# Pairing a minibinder with a strand of Cas6

An exposed β-strand poses a mixed chemical problem. Its backbone needs precisely placed hydrogen-bond partners, while its side chains, here alternating leucines and arginines, present both greasy surface and positive charge. This strand belongs to the type I-E CRISPR-associated protein Cas6/Cse3/CasE from Aeromonas, and the binder is an 87-residue miniprotein.

Target sequence: MIKFYDYPLRLRQTPFQEAYRVHQQLDTLLQEGNNYRFPYCWHHEKSQINNASEVVFRTITQLPIPGEKCTEIDVVEGMDLSFSVRLFNAVNQTAGGSREATFEDIQKRLPNSLKLSGFELLCVTPIEKGKYFVIKPGQSSFPIPYLDVVLTVTVLDVALAEKALAQGIGRRKAFGCGMLRDIEVI

Starting binder: RRRRRPIPYLFPFPDEERGGFFLLFFYIDVDEDASEDEIEAKAFEAAKAALQEKLASGEISRELFDQALAELEQYFSDAALERFRRR

This is the structural model for those sequences.
């Protein structure tokens, strides 16, 4: 049994909409404002209002923040799930540095990375890819290439799957990747 | 009575006195069928009230309050213009 809590927020965008600034604001709200000391994940929702961003973030304990959506899943081995996720879409190169992954690269690596998260991959449906930048004060920006996908998976390891559902999968979770959304039991 | 929904906001403002930013957290309750005009009018009033509370508590100076209030007023004016243009 895993239980987690999703909270919506409207954020003032420009100049505060880029991923580093969102991360800073969420850290401040969670750590300083609410004494939350566990991992969290978040996702930037598409927004149509006035340079406002909509963000959803996920915690493992309730917070005094209105608009909570609680999700409770009785996770069992062999269970099939479907969900959307934004994957950090970069490949380390032998010569150093990284490049944007192709879909072929993702297909090669994703099954093993999902096994490390407690899942067997059944199906990948790409939705879209894109890129945004992290801009730290006084430093060069760096890219976050991403691929949004729908995954269909089978649970291999209950404890790992529960952790993945509550805390996200993959790299760059601090910058808006890896939150498992629209979770359906098949 | 219609179901109401909360809409939480997190608005950062520059804090030139300490560096970085300060956060304005507030929320409004609206009817589920409220128009965006109704939502933004309530959000503006709630944001002003939250900003005034920070001034009254001493968390921000009068200078930061004045600066943040001007930015807040500009933000909601720009939002209203965008809605008008989309019609």
């Amino acid at each position: 049994m895993i239980k987690f809590y999703d909270y919506p927020l409207r954020l003032r965008q420009t100049p505060f909409q880029e991923a580093y600034r969102v991360h800073q604001q969420l850290d401040t709200l969670l750590q300083e404002g609410n004494n939350y000391r566990f991992p969290y994940c978040w996702h930037h929702e598409k927004s149509q209002i006035n340079n406002a961003s909509e963000v959803v973030f996920r915690t493992i304990t309730q917070l005094p923040i209105p608009g909570e959506k609680c999700t409770e899943i009785d996770v069992v081995e062999g269970m099939d799930l479907s969900f959307s996720v934004r994957l950090f879409n970069a490949v380390n190169q032998t010569a150093g540095g990284s490049r944007e992954a192709t879909f072929e690269d993702i297909q090669k690596r994703l099954p093993n990375s999902l096994k490390l998260s407690g899942f067997e991959l059944l199906c990948v449906t790409p939705i879209e890819k894109g890129k945004y930048f992290v801009i730290k004060p006084g430093q060069s920006s760096f890219p976050i290439p991403y691929l949004d996908v729908v995954l269909t998976v089978t649970v291999l390891d209950v404890a790992l799957a529960e952790k993945a559902l509550a805390q996200g999968i993959g790299r760059r979770k601090a910058f808006g990747c890896g939150m498992l959304r629209d979770i359906e039991v098949i | 009575r219609r179901r109401r929904r909360p809409i939480p906001y997190l608005f950062p403002f520059p804090d030139e006195e300490r560096g970085g930013f300060f956060l304005l957290f507030f929320y409004i309750d609206v009817d589920e069928d409220a128009s965006e005009d109704e939502i933004e009018a309530k959000a503006f009033e709630a944001a002003k009230a939250a900003l005034q509370e920070k001034l009254a508590s001493g968390e921000i100076s009068r200078e930061l309050f004045d600066q943040a209030l001007a930015e807040l007023e500009q933000y909601f004016s720009d939002a209203a213009l965008e809605r008008f243009r989309r019609r």

Every structure and binding outcome here comes from computation, with nothing measured. Each round alters the running best, initially the starting binder, and is compared with it.

The binder's first strand lies along the target's Pro8 to Arg12. Its second strand meets the target's helix around Gln25 and loop around Pro66, while two binder helices approach the target's arginines and the loop around Asn50.

## The paired strand and the flanking helices

Round 1 combines Leu10Tyr and Glu71Trp. The predicted outcome is a large loss of affinity. Binder Leu10 normally nestles among the target's Leu9, Leu11, Gln25 and Leu29, and Glu71 forms a salt bridge with target Arg12. The variant cannot be placed reliably, so crowding by tyrosine and loss of the charge are both possible causes.

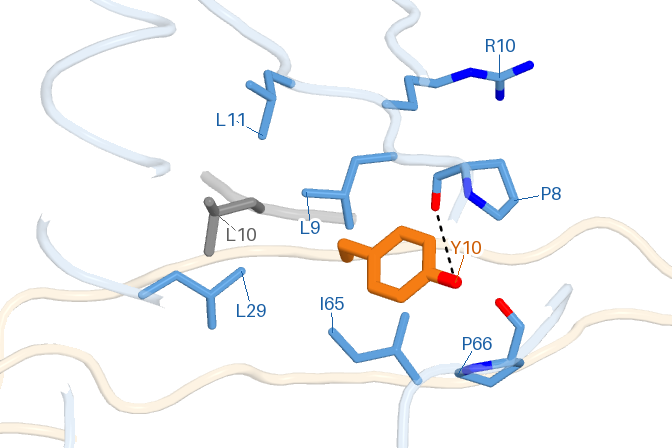
Leu10Tyr amid target Leu9, Arg10, Leu11 and Leu29, with the old side chain gray, the new one orange and target residues blue. Throughout, dashed lines are the polar contacts of just the one model drawn; the text follows the consensus of the predictions, so the two can differ.

Round 2 tries Ala79Pro, and the running best is expected to remain the better binder. Ala79, in the second helix, only grazes target Asn50, and proline makes no lasting contact. Binder Phe84 gains contact with that asparagine, while Leu10 loses target Leu9. Proline lacks a backbone NH and may distort the helix.

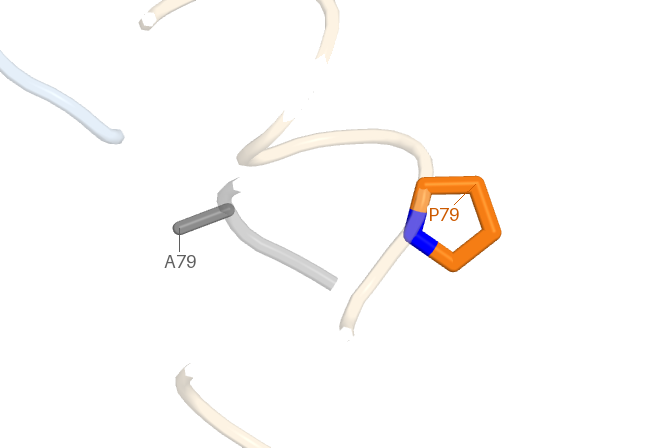
Ala79Pro with the old binder laid onto the new pose and no target residue near enough to draw.

Round 3 makes Leu10Ala, and the computed binding is weaker. Alanine keeps the backbone pairing with target Arg10 and still touches Leu9, but no longer reaches Leu11, Gln25 or Leu29. Binder Phe21 also loses target Gln25. A methyl group seems too small for this hydrophobic patch.

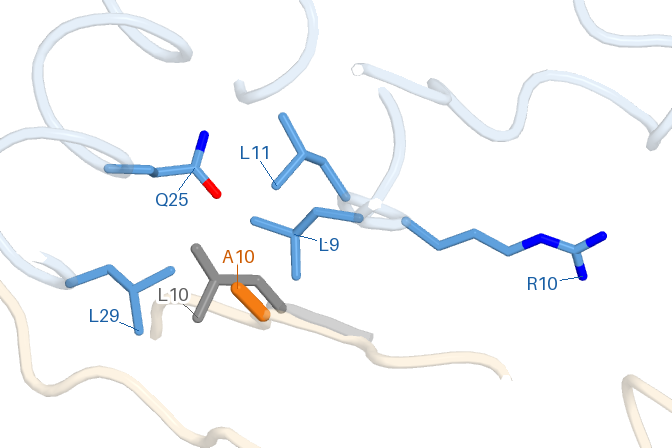
Leu10Ala beside target Leu9, Arg10, Leu11, Gln25 and Leu29.

Round 4 brings Phe21Thr, Glu40Ser and Glu82Ser, with a predicted drop in affinity. In the running best, Phe21 rests on the target's Gln24 and Gln25, Glu40 hydrogen-bonds to target Asn50, and Glu82 brushes the same asparagine. All three side chains shrink, and without a dependable pose none can be singled out.

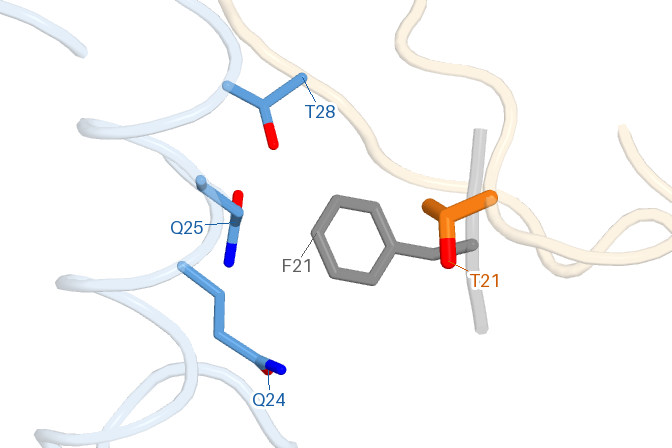
Phe21Thr near target Gln24, Gln25 and Thr28.

With Ala79Ser in round 5, the running best is roughly matched in predicted binding. Serine replaces a glancing contact with target Asn50 by a hydrogen bond to Asn51. Such a bond may do little more than replace one to water. The substitution is not kept.

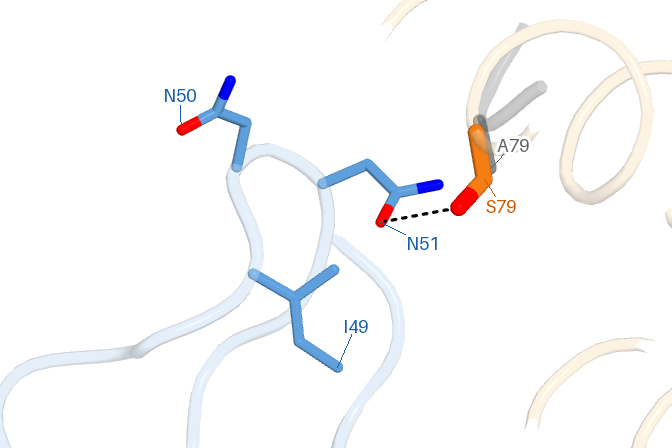
Ala79Ser beside target Ile49, Asn50 and Asn51.

Round 6 pairs Tyr27Leu with Glu36Asp, and binding is computed to be much weaker. The Tyr27 ring lies against target Pro66, while Glu36 forms a salt bridge with target Arg10 and touches Ile49. Leucine lacks the flat face, and aspartate keeps the charge with less reach. Either could matter, as no convincing complex emerges.

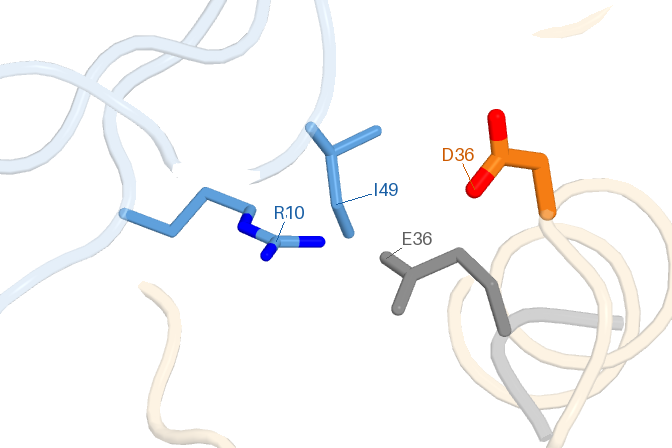
Glu36Asp near target Arg10 and Ile49.

## Along the binder's two strands

Round 7 introduces Pro12Lys and Arg83Gln. Predicted affinity falls sharply. Binder Pro12 contacts the target's Arg12, Phe16 and Gln25, and its backbone hydrogen-bonds to that arginine. Arg83 has no lasting contact. The new pose is uncertain, but a flexible, positive lysine beside an arginine is the likelier culprit.

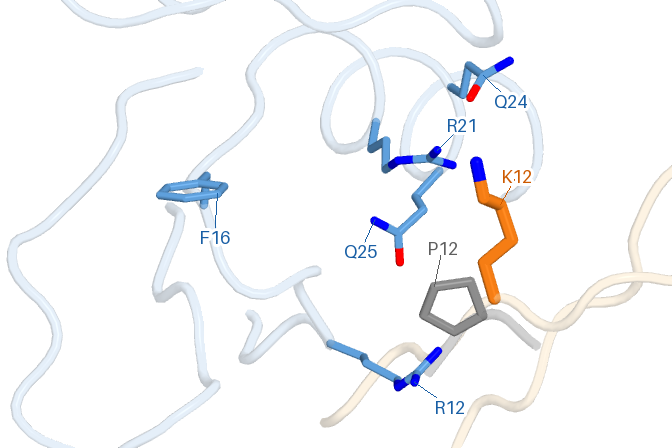
Pro12Lys among target Arg12, Phe16, Arg21, Gln24 and Gln25.

Under Pro8Lys and Phe13Gln in round 8, the running best is expected to bind far better than the variant. Binder Pro8 sits on the target's Pro8 and Leu9 and pairs with the Arg10 backbone, while Phe13 leans on target Arg12. Added positive charge or the lost ring could be responsible, and the model offers no trustworthy arrangement to distinguish them.

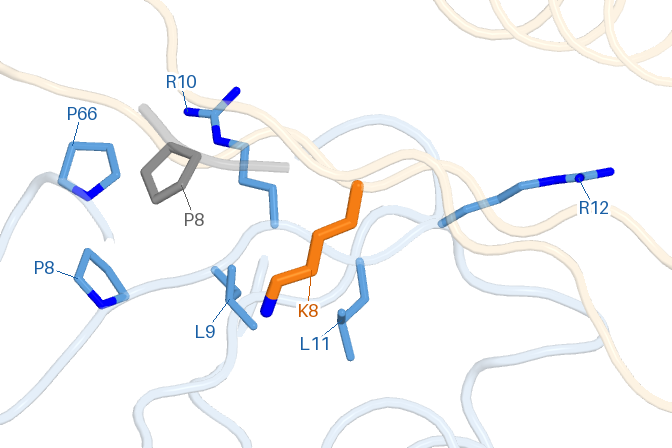
Pro8Lys, with the variant laid onto the earlier pose, near target Pro8 to Arg12 and Pro66.

Round 9 combines Pro6Ile, Phe11Ser and Phe21Leu, giving much weaker computed binding. This removes three rings, which rest respectively on the target's Pro66, its Arg12, and its Gln24 and Gln25. The variant finds no reliable placement, and the loss belongs to the set as a whole.

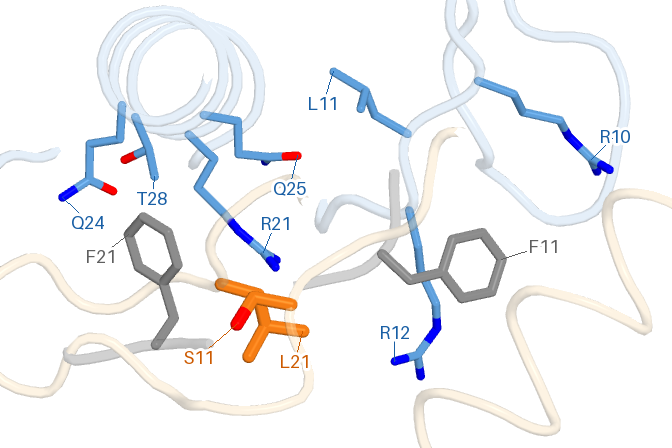
Phe21Leu and Phe11Ser near target Arg10, Leu11, Arg12, Gln24, Gln25 and Thr28.

Round 10 tries Phe25Ile with Tyr27Leu, and the prediction is a large loss of affinity. Phe25 covers the target's Leu9 and Ile65, next to Tyr27 on target Pro66. Smaller aliphatic side chains may leave this surface poorly covered, though the pose is too uncertain to show it. Both variants containing Tyr27Leu fare badly, but neither isolates it.

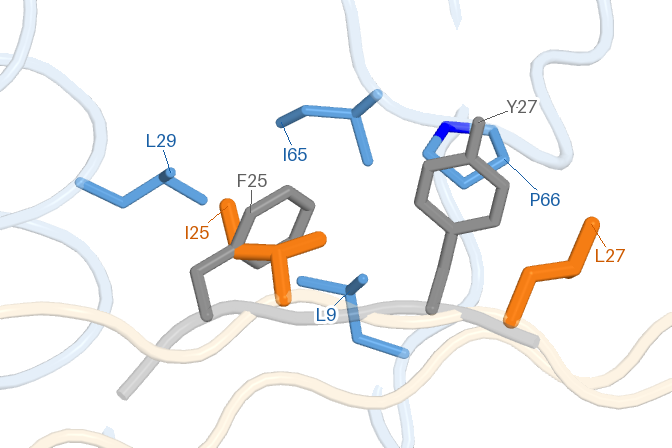
Phe25Ile and Tyr27Leu facing target Leu9, Leu29, Ile65 and Pro66.

## Around the target's arginines and Pro66

If Tyr75Lys and Arg86Phe are made, as in round 11, the running best stays ahead in predicted binding. Tyr75 lies against target Arg12, and Arg86 skims the target's Gln48 to Asn50. Lysine could be repelled by the arginine, but with two substitutions and no dependable pose this remains an inference.

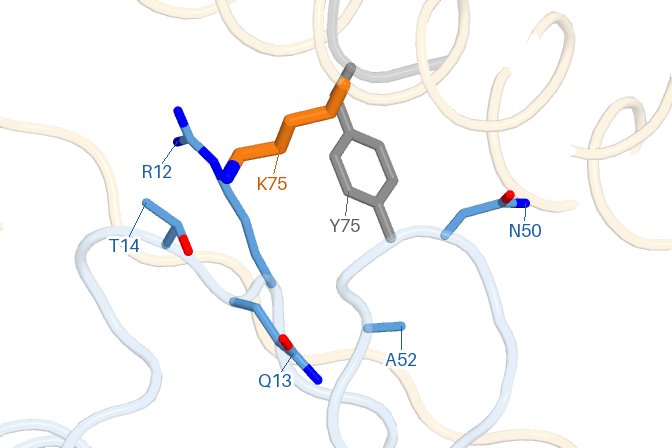
Tyr75Lys, with the variant laid onto the earlier pose, near target Arg12, Gln13 and Asn50.

Round 12 makes Tyr9Phe, for which computed binding is weaker. The ring still rests on target Arg10, but the hydrogen bond to it is gone. Since only a hydroxyl is removed, that polar group appears useful in this setting.

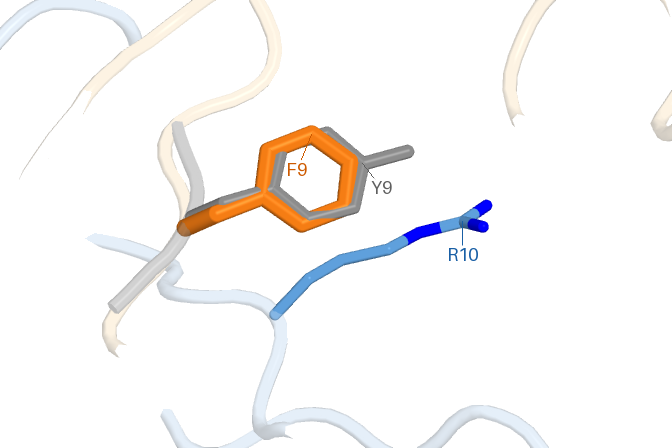
Tyr9Phe beside target Arg10.

Round 13 combines Pro8Asn, Tyr27Trp and Phe65Ala. The predicted outcome is a gain of affinity. Asn8 retains the pairing with target Arg10 and adds hydrogen bonds to the backbone of target Pro8 and Pro66, which proline cannot donate. Trp27 offers target Pro66 a broader ring, and position 65 has no lasting contact before or after. Tyr9 loses its hydrogen bond to target Arg10, so that bond is evidently not indispensable. The asparagine is a plausible source of the gain, though it is not tested alone. All three substitutions enter the running best.

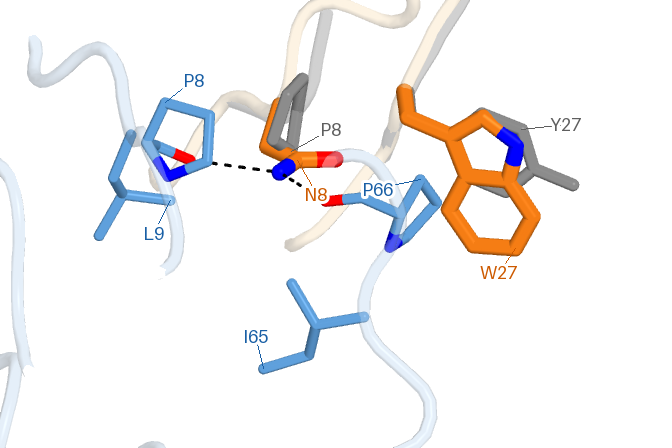
Pro8Asn and Tyr27Trp beside target Pro8, Leu9, Ile65 and Pro66.

With Pro6Ala in round 14, the running best is expected to be the stronger binder. Both residues touch target Pro66, so the contacts do not explain the difference. Proline may help by stiffening the start of the strand.

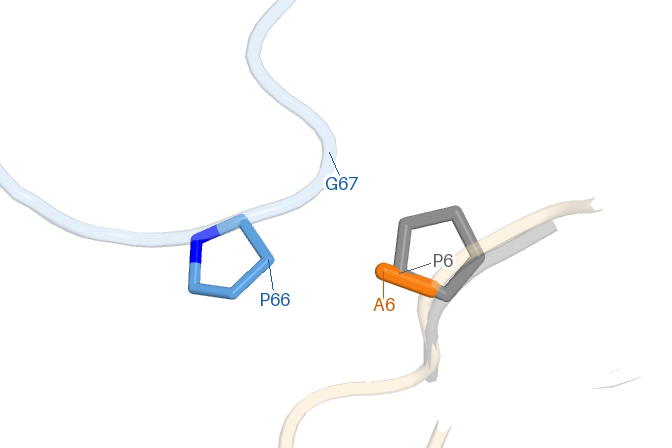
Pro6Ala next to target Pro66 and Gly67.

Round 15 brings Ile7Glu and Asn8Phe, and computed binding is far weaker. Glu7 turns a packing contact with target Arg10 into a salt bridge. Phe8 spreads across the target's Pro8, Leu9 and Ile65 to Gly67, but forfeits asparagine's side-chain hydrogen bonds. Among other shifts, binder Leu10 loses target Leu9 and Glu71 loses its salt bridge. The added contacts apparently fail to compensate, perhaps because phenylalanine covers backbone carbonyls without satisfying them.

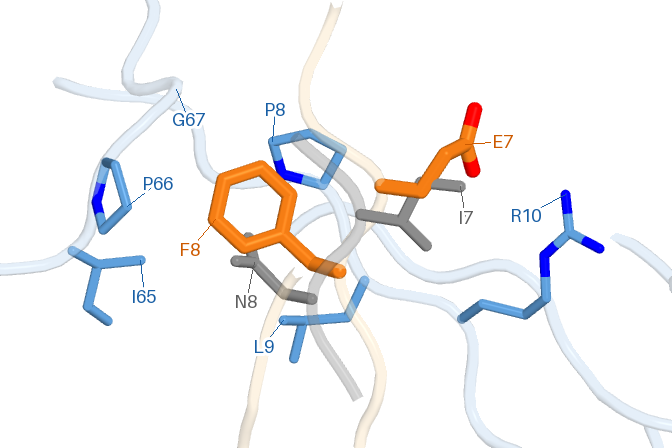
Asn8Phe and Ile7Glu near target Pro8, Leu9, Arg10, Ile65, Pro66 and Gly67.

## The target's Arg12 and neighboring leucines

Round 16 pairs Phe11Glu with Tyr75Ser, and predicted affinity rises. Where Phe11 merely rests on target Arg12, Glu11 forms a salt bridge with it and hydrogen-bonds to Gln13. Tyr75, by now contacting target Asn51, gives way to a serine that hydrogen-bonds to target Arg12. Binder Glu40 also takes over from Glu71 as a salt-bridge partner of that arginine. Surrounding its charge with oxygen atoms probably helps, although the two contributions cannot be separated. Both substitutions are carried forward.

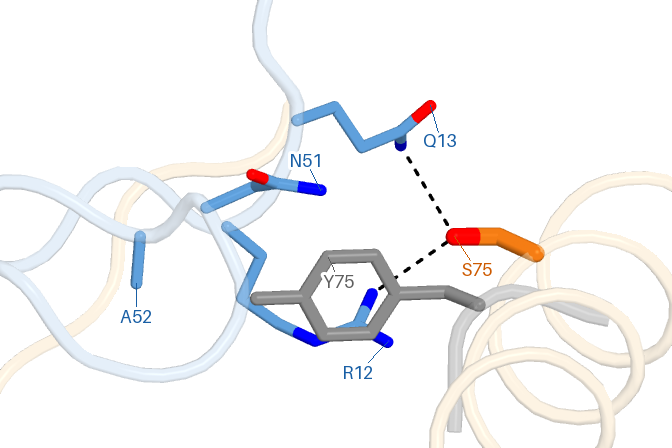
Tyr75Ser near target Arg12, Gln13, Asn51 and Ala52.

Given Leu10Val in round 17, the running best is predicted to be outperformed. Valine gives up leucine's contact with target Leu29 but keeps Leu9 and Leu11, and its backbone pairs with both Arg10 and Arg12 of the target. Binder Glu11 trades its hydrogen bond to target Gln13 for simple contact. Valine's β-branching favors strand geometry, and it supplies bulk that alanine lacks, which may explain why it is kept while alanine, tried in an earlier background, is not.

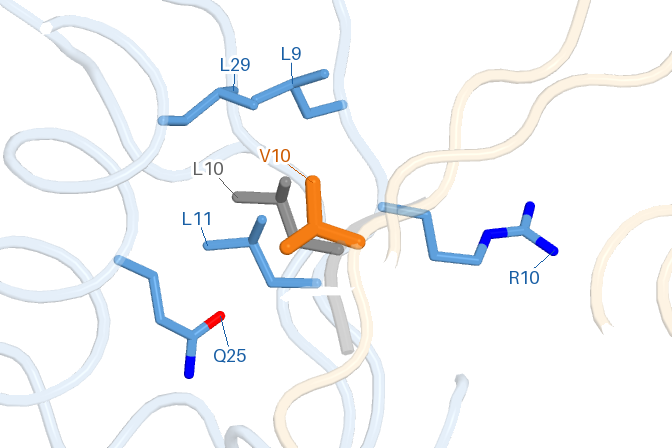
Leu10Val beside target Leu9, Arg10, Leu11, Gln25 and Leu29.

## What this target wants from a binder

The overall best carries Pro8Asn, Leu10Val, Phe11Glu, Tyr27Trp, Phe65Ala and Tyr75Ser. Its interface is modelled with confidence, and it is predicted to bind far better than the starting design.

Final binder: RRRRRPINYVEPFPDEERGGFFLLFFWIDVDEDASEDEIEAKAFEAAKAALQEKLASGEISRELADQALAELEQSFSDAALERFRRR

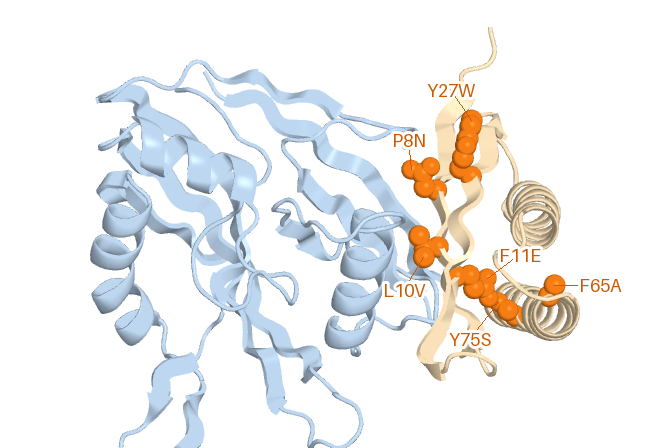
The final complex, with the target pale blue, the binder pale orange and side chains that differ from the start as orange spheres.

The predictions favor a binder strand that pairs with the backbone of target Arg10 and Arg12. Along it, they favor proline at binder position 6, a hydrogen-bonding asparagine at 8, tyrosine at 9 and a compact, β-branched hydrophobe at 10, with Pro12 retained. On the second strand, Phe21, Leu23, Phe25 and Trp27 cover the target's helix and its Ile65 and Pro66. Target Arg12 appears best served by acidic and small polar partners, here Glu11, Glu40 and Ser75.

The clearest things to avoid are alanine at binder positions 6 or 10, removal of the Tyr9 hydroxyl, and proline at helical position 79. Combined substitutions also argue, less directly, against lysine near the target's arginines, bulky rings at 8 or 10, and shrinking the second strand's aromatics. An extra hydrogen bond or salt bridge does not by itself ensure tighter predicted binding.